# Antibody side chains at the surface of TsaE

The target is the tRNA threonylcarbamoyladenosine biosynthesis protein TsaE from Chitinophagales, or possibly one domain of it. The site spans helices, strands and loops, and the binder is an antibody Fv with a heavy chain (HC) and a light chain (LC).

Target sequence: MTKNFSLSSLERLPDLASEIFLFCPNKKIFALSGEMGSGKTTLIGALCRMLGVKDRVTSPTFPIVNEYYATGRISHIDLYRLNSISEVLNIGIEEYLAGNEYCFIEWPQLIKILLPSDTVFIKIECDKEKRKITITSS

Starting Fv: VH: DVQLQESGPGLVKPSQSLSLTCTVTGYSITSVDFWNWIRQFPGNELEWMGYIDFDGDTGYNPSLKSRISITRDTSKNQFFLQLNPVTTEDTATYYCARFEHGRRYLAYWGQGTLVTVSA VL: DIKMTQSPSLMSASPGEKVTMTCSASSSVSEVYWYQQKPRSSPKPWIYLTSKLASGVPARFSGSGSGTSYSLTISSMEAEDAATYYCQQIPYNTLTFGAGTKLEIK

Co-folded model of the target and the binder:
Amino acid sequence: MTKNFSLSSLERLPDLASEIFLFCPNKKIFALSGEMGSGKTTLIGALCRMLGVKDRVTSPTFPIVNEYYATGRISHIDLYRLNSISEVLNIGIEEYLAGNEYCFIEWPQLIKILLPSDTVFIKIECDKEKRKITITSS
Amino acid sequence: DVQLQESGPGLVKPSQSLSLTCTVTGYSITSVDFWNWIRQFPGNELEWMGYIDFDGDTGYNPSLKSRISITRDTSKNQFFLQLNPVTTEDTATYYCARFEHGRRYLAYWGQGTLVTVSA
Amino acid sequence: DIKMTQSPSLMSASPGEKVTMTCSASSSVSEVYWYQQKPRSSPKPWIYLTSKLASGVPARFSGSGSGTSYSLTISSMEAEDAATYYCQQIPYNTLTFGAGTKLEIK
């Protein structure tokens, strides 16, 4: 299943987050692809706010994993700095994927084939000031 | 009904390039799955070579890293293997296969094509 | 480099016999997949997620295991079960296959 959205204003970001959850009911694992500065962390922030996160959501560029809490644990993982599947496995990513908890992954390319079958893939493409968002789910 | 069909030359000389095409019918290669090349050596050993996925991203077997390229043409619903250079040790039956992400296995295989690398 | 070791490499069984073959991983894995291949045919998915049967697979087949040790069992051998069986892992950094177990009918 694939659905496309366009985003031309950050004011519509909460509406987009709502539409993503409506398109992907009961999904917990989200893998986001897009160039640096395309809005991956911004979209994850909107999704986390929909889940009740009160904290500021920032990219986990250095620590690799940030954790937030609402009804339960929410993990935010950035794989940009990792260079091999071995390095990804060494951070214990399998724990975050197995727990039936929300998990948001930026830069998932090294491990896309290893992600659970219920993973939602989100691709953000920039065209000048506009964003095309493609949601793909099994 | 999904079908995969390999095509390309059956004979290649050492030090040259091996090029194969997989033609997919009944399913779009831009849908959420992974499009793989696997080979089977004369002793029946299977080796995963690599894939190109629904987004055009690739993953390669490290043992082939400097010699392999997998590309696609979405308008023809085809994906391609290039292995360069080849030696006689690359003689094998080459399969293309669809890795079904939902079930996490190679669900659909082509019939295979034998490639012999010989002087 | 992760390695999948299958044992035995060759075995025979009479109709009605229980058959068990094994697959060992060089390090712990979450699940294993099995493929059946007959001569001059491509491999077919047989067992997935360690223990689940692929579509059309007879109920006499089962899979089990955890960690580094996995097995495929046929409760009662039939002539059509003669084939080579490959285990696979979506491992670590490759989709690694075992060398196969060839099962022949006596």

Residues are numbered sequentially along each chain, not by an antibody scheme. Binder residues carry HC or LC, and unprefixed residues belong to the target. All structures and binding effects here are computed predictions, not experimental measurements.

In the starting model, the HC loops surround K112 and I113 and reach the strand residues F121 and T136, while CDR-L3 meets the helical residues I85, L89 and L114. Each mutant is built on and compared with the reference, the best design so far.

## 1. HC 104 and LC 91

What follows from swapping R to K at HC position 104 in CDR-H3 and P to L at LC position 91 in CDR-L3?

Predicted binding is improved, and the mutant becomes the reference. HC R104 hydrogen-bonds to the backbone of L114, whereas the lysine bonds to the backbone of I113 and L115. LC P91 only grazes L114, while the leucine rests against L89. Either the new bonds or the added nonpolar contact could be responsible.

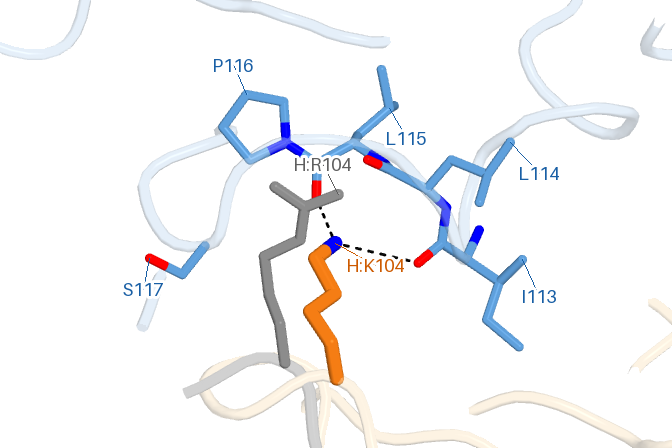
R to K at HC position 104 beside target residues I113 to S117, with the old side chain gray, the new one orange and the target's residues blue. Throughout, dashed lines are the polar contacts of just the one model drawn; the description keeps to bonds found in a majority of the models.

## 2. HC 34 and LC 91

How does the Fv fare with F to A at HC position 34 in CDR-H1 and L to S at LC position 91?

Predicted affinity falls sharply. In the reference, HC F34 lies against K112 and I113, and LC L91 against L89. The mutant cannot be placed reliably, so its contacts are unknown. Both swaps remove nonpolar bulk, a plausible cause that cannot be assigned to either alone.

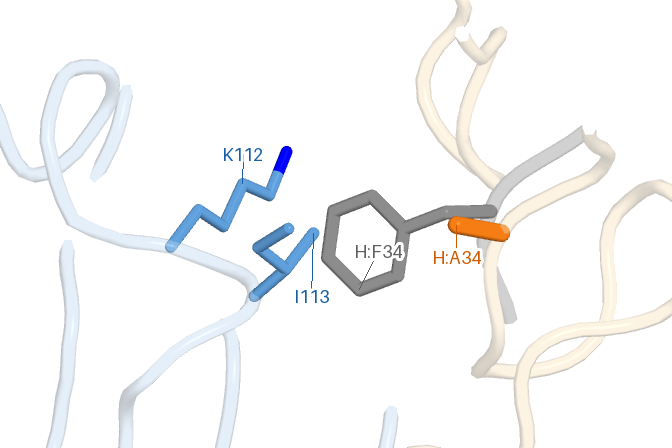
F to A at HC position 34, with target K112 and I113.

## 3. LC 91

What does L to V at LC position 91 do by itself?

Predicted binding is essentially unchanged, and the reference stays. The shorter valine loses the contact with L89. Elsewhere, HC D57 meets Q109, LC Y92 meets I85, and LC N93 bonds to the backbone of L110. Either these gains compensate or the leucine's contact contributes little.

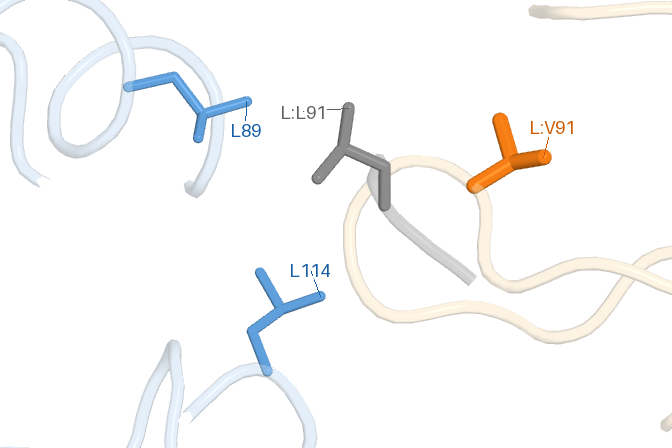
L to V at LC position 91, with target L89 and L114.

## 4. LC 93

What is the effect of N to S at LC position 93 in CDR-L3?

The swap is predicted to stabilize the complex and is carried forward. The asparagine makes only a glancing contact with I85. The serine hydrogen-bonds to the backbone of L110, and neighboring LC Y92 settles against I85. A smaller polar side chain may let this loop sit more comfortably.

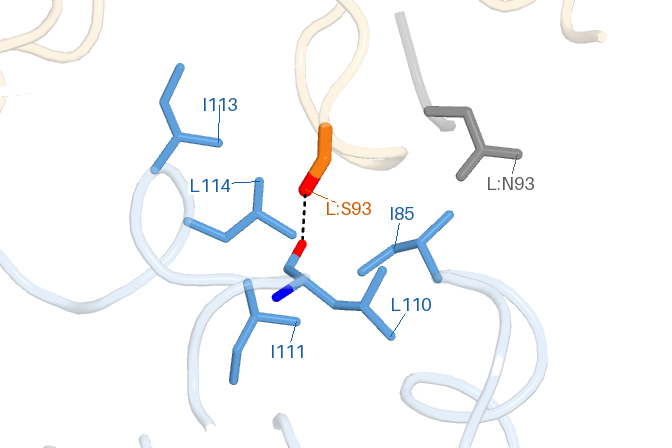
N to S at LC position 93 near target I85, L110 and I113, with the old binder laid onto the new pose.

## 5. HC 104

What happens with K to G at HC position 104?

This mutant is predicted to bind far more weakly. Glycine has no side chain to reach the backbone of I113 and L115, and it keeps no lasting contact. New contacts from HC D55 to K123 and LC I90 to I113 do not make up the loss. The lysine's amino group probably anchors CDR-H3 to backbone carbonyls, though glycine may also loosen the loop.

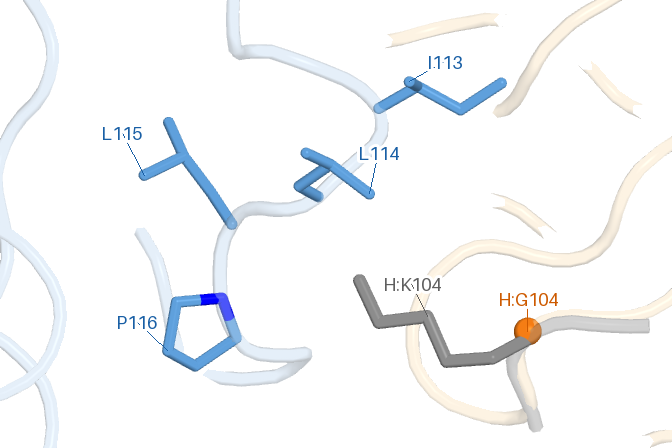
K to G at HC position 104, with target residues I113 to P116.

## 6. HC 32, 34 and 104

How do three HC swaps act together: V to I at position 32 in CDR-H1, F to Q at position 34 and K to F at position 104?

They are expected to hurt severely, and no dependable pose emerges. In the reference, HC V32 touches F121 and S138, HC F34 covers K112 and I113, and HC K104 bonds to the target backbone. Phenylalanine cannot donate those bonds, and glutamine puts a polar group where a ring was. Both are plausible costs, but no swap is isolated.

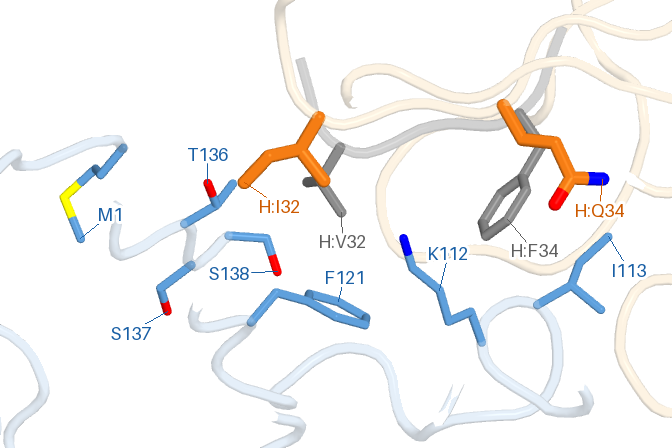
V to I at HC position 32 and F to Q at HC position 34 near target K112, I113, F121 and S138, with the mutant laid onto the earlier design's pose.

## 7. HC 55, HC 57 and LC 30

What comes of D to E at HC position 55 and D to Y at HC position 57, both in CDR-H2, with S to F at LC position 30 in CDR-L1?

Predicted affinity rises, and all three swaps enter the reference. The longer HC E55 keeps the salt bridge to K112, and now rests on K123 and makes a main-chain hydrogen bond to it. HC Y57 gives up its predecessor's salt bridge to K112 and lies against S33, Q109 and K123. LC F30 trades a hydrogen bond to E94 for contact with L89.

Meanwhile HC H101 gains I113 and a bond to the backbone of K112 but leaves S117, HC K104 gains L114, and LC Y92 leaves L89. With HC D53 and HC E55 still pairing with K112, broader packing may be worth more than another acid, although the credit belongs to the set.

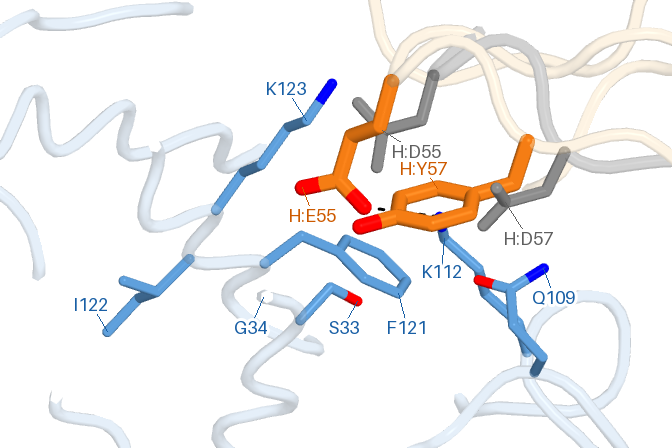
D to E at HC position 55 and D to Y at HC position 57, with target S33, Q109, K112 and K123.

## 8. LC 93

What does S to Q at LC position 93 change?

Predicted affinity stays about level, so the serine remains. In the current reference it no longer holds a persistent contact. Glutamine reaches L110 and bonds to the backbone of Q109 and L110, while HC Y51 loses I113. The cost of ordering and desolvating a flexible amide may offset its new bonds.

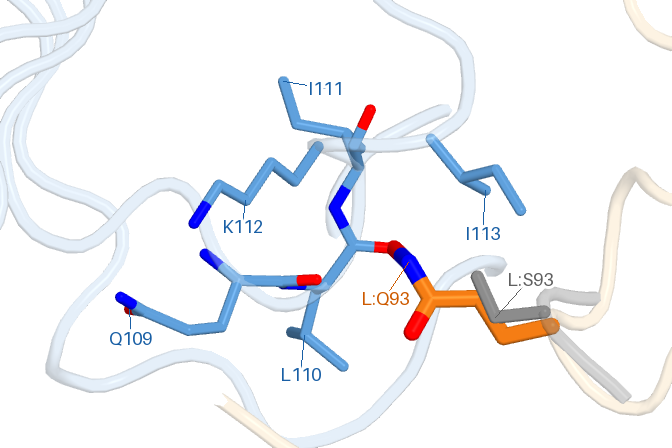
S to Q at LC position 93, with target residues Q109 to I113.

## 9. HC 54, LC 30 and LC 91

What results from F to Y at HC position 54 in CDR-H2, F to W at LC position 30 and L to N at LC position 91?

Predicted binding is greatly reduced. HC F54 lies against K112, F121 and T136, but the tyrosine keeps only K112. HC E55 loses its main-chain bond to K123 and bonds to S33, HC Y57 leaves S33 and K123, and HC H101 gains P116 and S117.

LC W30 spreads beyond L89 to I93, E94, L97 and L114 and hydrogen-bonds to E94, while LC N91 only brushes I85, L89 and L114. The tryptophan's wider reach does not rescue the mutant. The tyrosine hydroxyl may displace CDR-H2, but the LC swaps could also contribute.

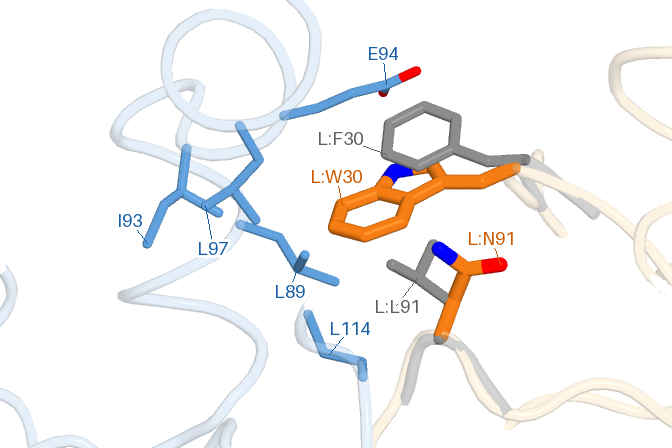
F to W at LC position 30 and L to N at LC position 91 near target L89, I93, E94, L97 and L114, with the old binder laid onto the new pose.

## 10. HC 54

What about F to S at HC position 54 alone?

The swap is predicted to destabilize the complex strongly. Serine loses F121 and T136 and scarcely reaches K112. Once more HC E55 trades its bond to K123 for one to S33, and HC Y57 leaves S33 and K123, while HC H101 adds contacts at L115 and P116. The phenyl ring appears both to cover the strand surface and to hold its loop neighbors in place.

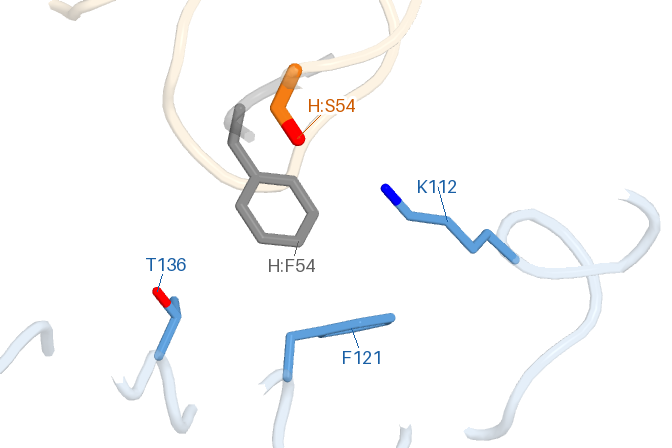
F to S at HC position 54, with target K112, F121 and T136.

## 11. HC 54 and LC 92

What follows from F to N at HC position 54 with Y to V at LC position 92 in CDR-L3?

Predicted affinity drops steeply, and the mutant's placement is too uncertain to read. The swaps remove the ring lying on K112, F121 and T136 and the ring lying on I85. Given the serine result, the loss of HC F54 could suffice, so little can be concluded about LC Y92.

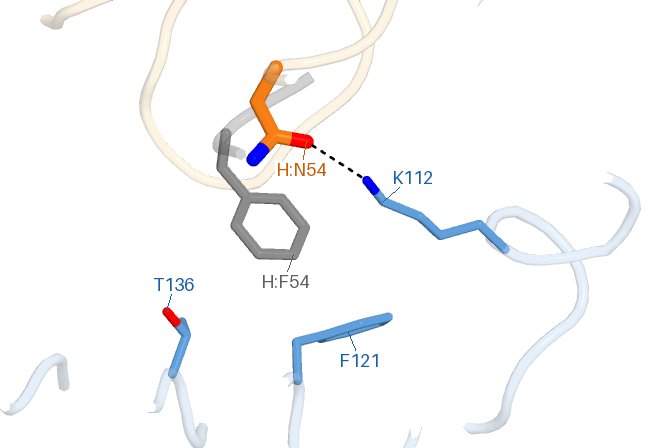
F to N at HC position 54, with target K112, F121 and T136.

## 12. HC 57 and 99

How does the Fv respond to Y to K at HC position 57 and F to Y at HC position 99 in CDR-H3?

It is predicted to bind much more weakly, with no trustworthy pose. In the reference, HC Y57 meets S33, Q109 and K123, and HC F99 meets I113. A lysine could be repelled by K112 and K123, and an added hydroxyl could fit poorly beside I113. The mutant does not distinguish these explanations.

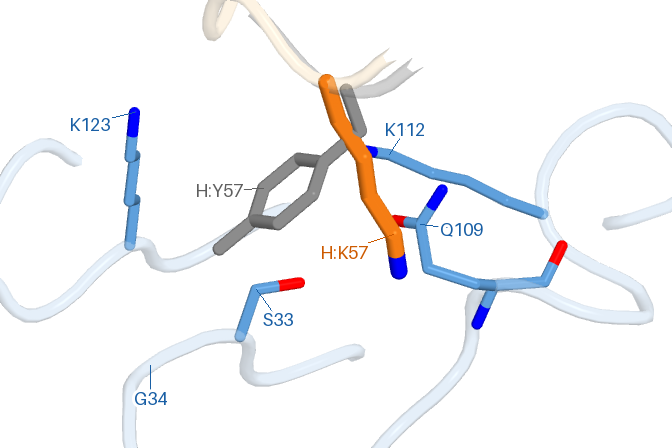
Y to K at HC position 57 near target S33, Q109, K112 and K123, with the mutant laid onto the earlier design's pose.

## 13. HC 51

What does Y to L at HC position 51 in CDR-H2 do?

It leaves predicted binding about the same, and the tyrosine is kept. The ring rests on I113, which leucine only skims. Several other binder residues surround I113, which may make this contact dispensable.

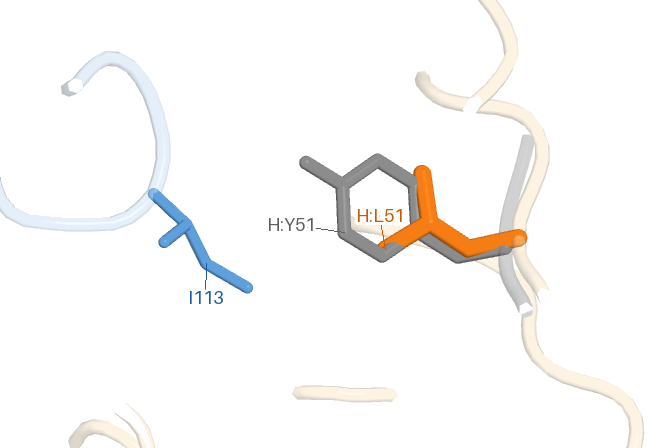
Y to L at HC position 51, with target I113.

## 14. HC 55 and 104

What is the result of E to N at HC position 55 with K to R at HC position 104?

The pair is expected to hurt. Asparagine keeps the contacts with K123, but the salt bridge to K112 becomes a hydrogen bond from a neutral amide. Arginine still touches L114 and bonds to its backbone in place of those of I113 and L115, and LC L95 loses I113. Lost charge pairing, altered backbone bonding or both could explain the decline.

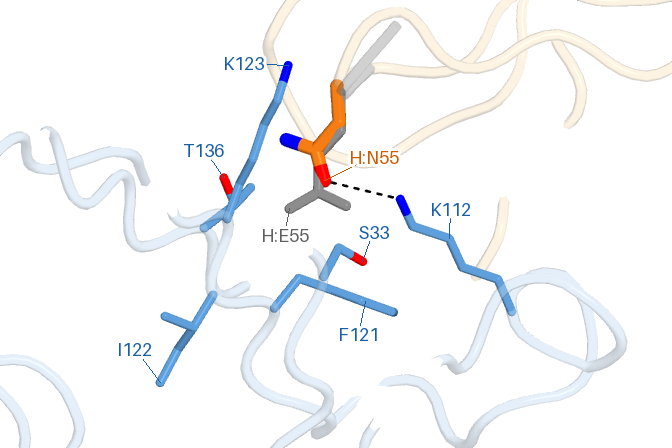
E to N at HC position 55, with target S33, K112, F121 and K123.

## 15. HC 34 and LC 30

What happens with F to I at HC position 34 and F to R at LC position 30?

Predicted binding is reduced by a wide margin, and the modelled complex is unreliable. The original rings contact K112 and I113 from the HC and L89 from the LC. Branched isoleucine may not reproduce a flat ring's fit, and arginine brings charge to a nonpolar contact. Neither effect is tested alone.

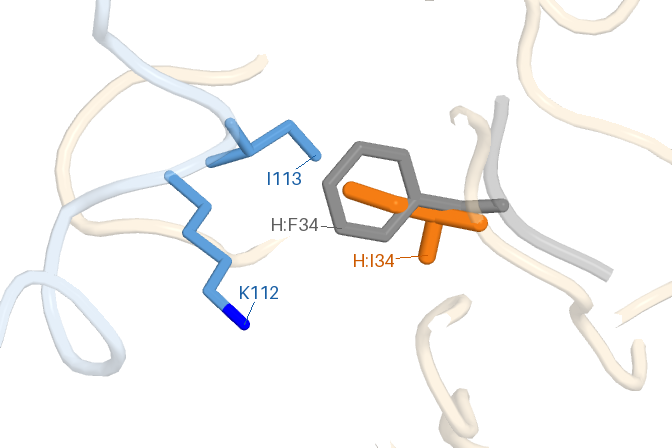
F to I at HC position 34, with target K112 and I113.

## The resulting design

The best design is mutant 7, which is predicted to bind far more tightly than the start and has a confidently modelled interface. Its HC carries D to E at position 55, D to Y at position 57 and R to K at position 104. Its LC carries S to F at position 30, P to L at position 91 and N to S at position 93.

Final Fv: VH: DVQLQESGPGLVKPSQSLSLTCTVTGYSITSVDFWNWIRQFPGNELEWMGYIDFEGYTGYNPSLKSRISITRDTSKNQFFLQLNPVTTEDTATYYCARFEHGRKYLAYWGQGTLVTVSA VL: DIKMTQSPSLMSASPGEKVTMTCSASSSVFEVYWYQQKPRSSPKPWIYLTSKLASGVPARFSGSGSGTSYSLTISSMEAEDAATYYCQQILYSTLTFGAGTKLEIK

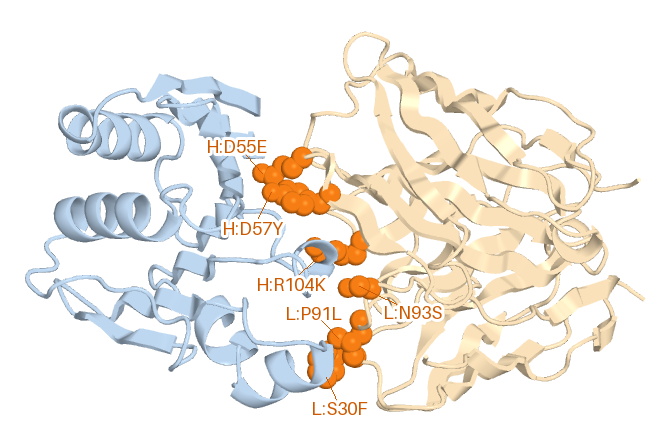
The whole final complex, with the target pale blue, the binder pale orange and side chains that differ from the start as orange spheres.

## What the predictions favor

Single swaps give the clearest evidence for two positions. The predictions favor phenylalanine at HC position 54, against K112, F121 and T136, and lysine at HC position 104, bonding to the backbone of I113 and L115. Cutting either side chain down carries a large predicted cost.

Combined swaps and modelled contacts support the rest less directly. K112 pairs with the acids HC D53 and HC E55, and HC Y57 covers the nearby surface. I113 is met by the rings of HC F34 and HC F99, and every mutant lacking HC F34 fares far worse, though always with other swaps. L89 takes nonpolar partners such as LC F30 and LC L91.

Serine is favored over asparagine at LC position 93, and glutamine does about as well as serine. Valine at LC position 91 and leucine at HC position 51 are tolerated. The predictions argue against stripping the key rings or neutralizing HC E55, and suggest caution with positive charge near K112 and K123, where framework HC R72 already sits close to K123. Extra contacts alone do not ensure better predicted binding.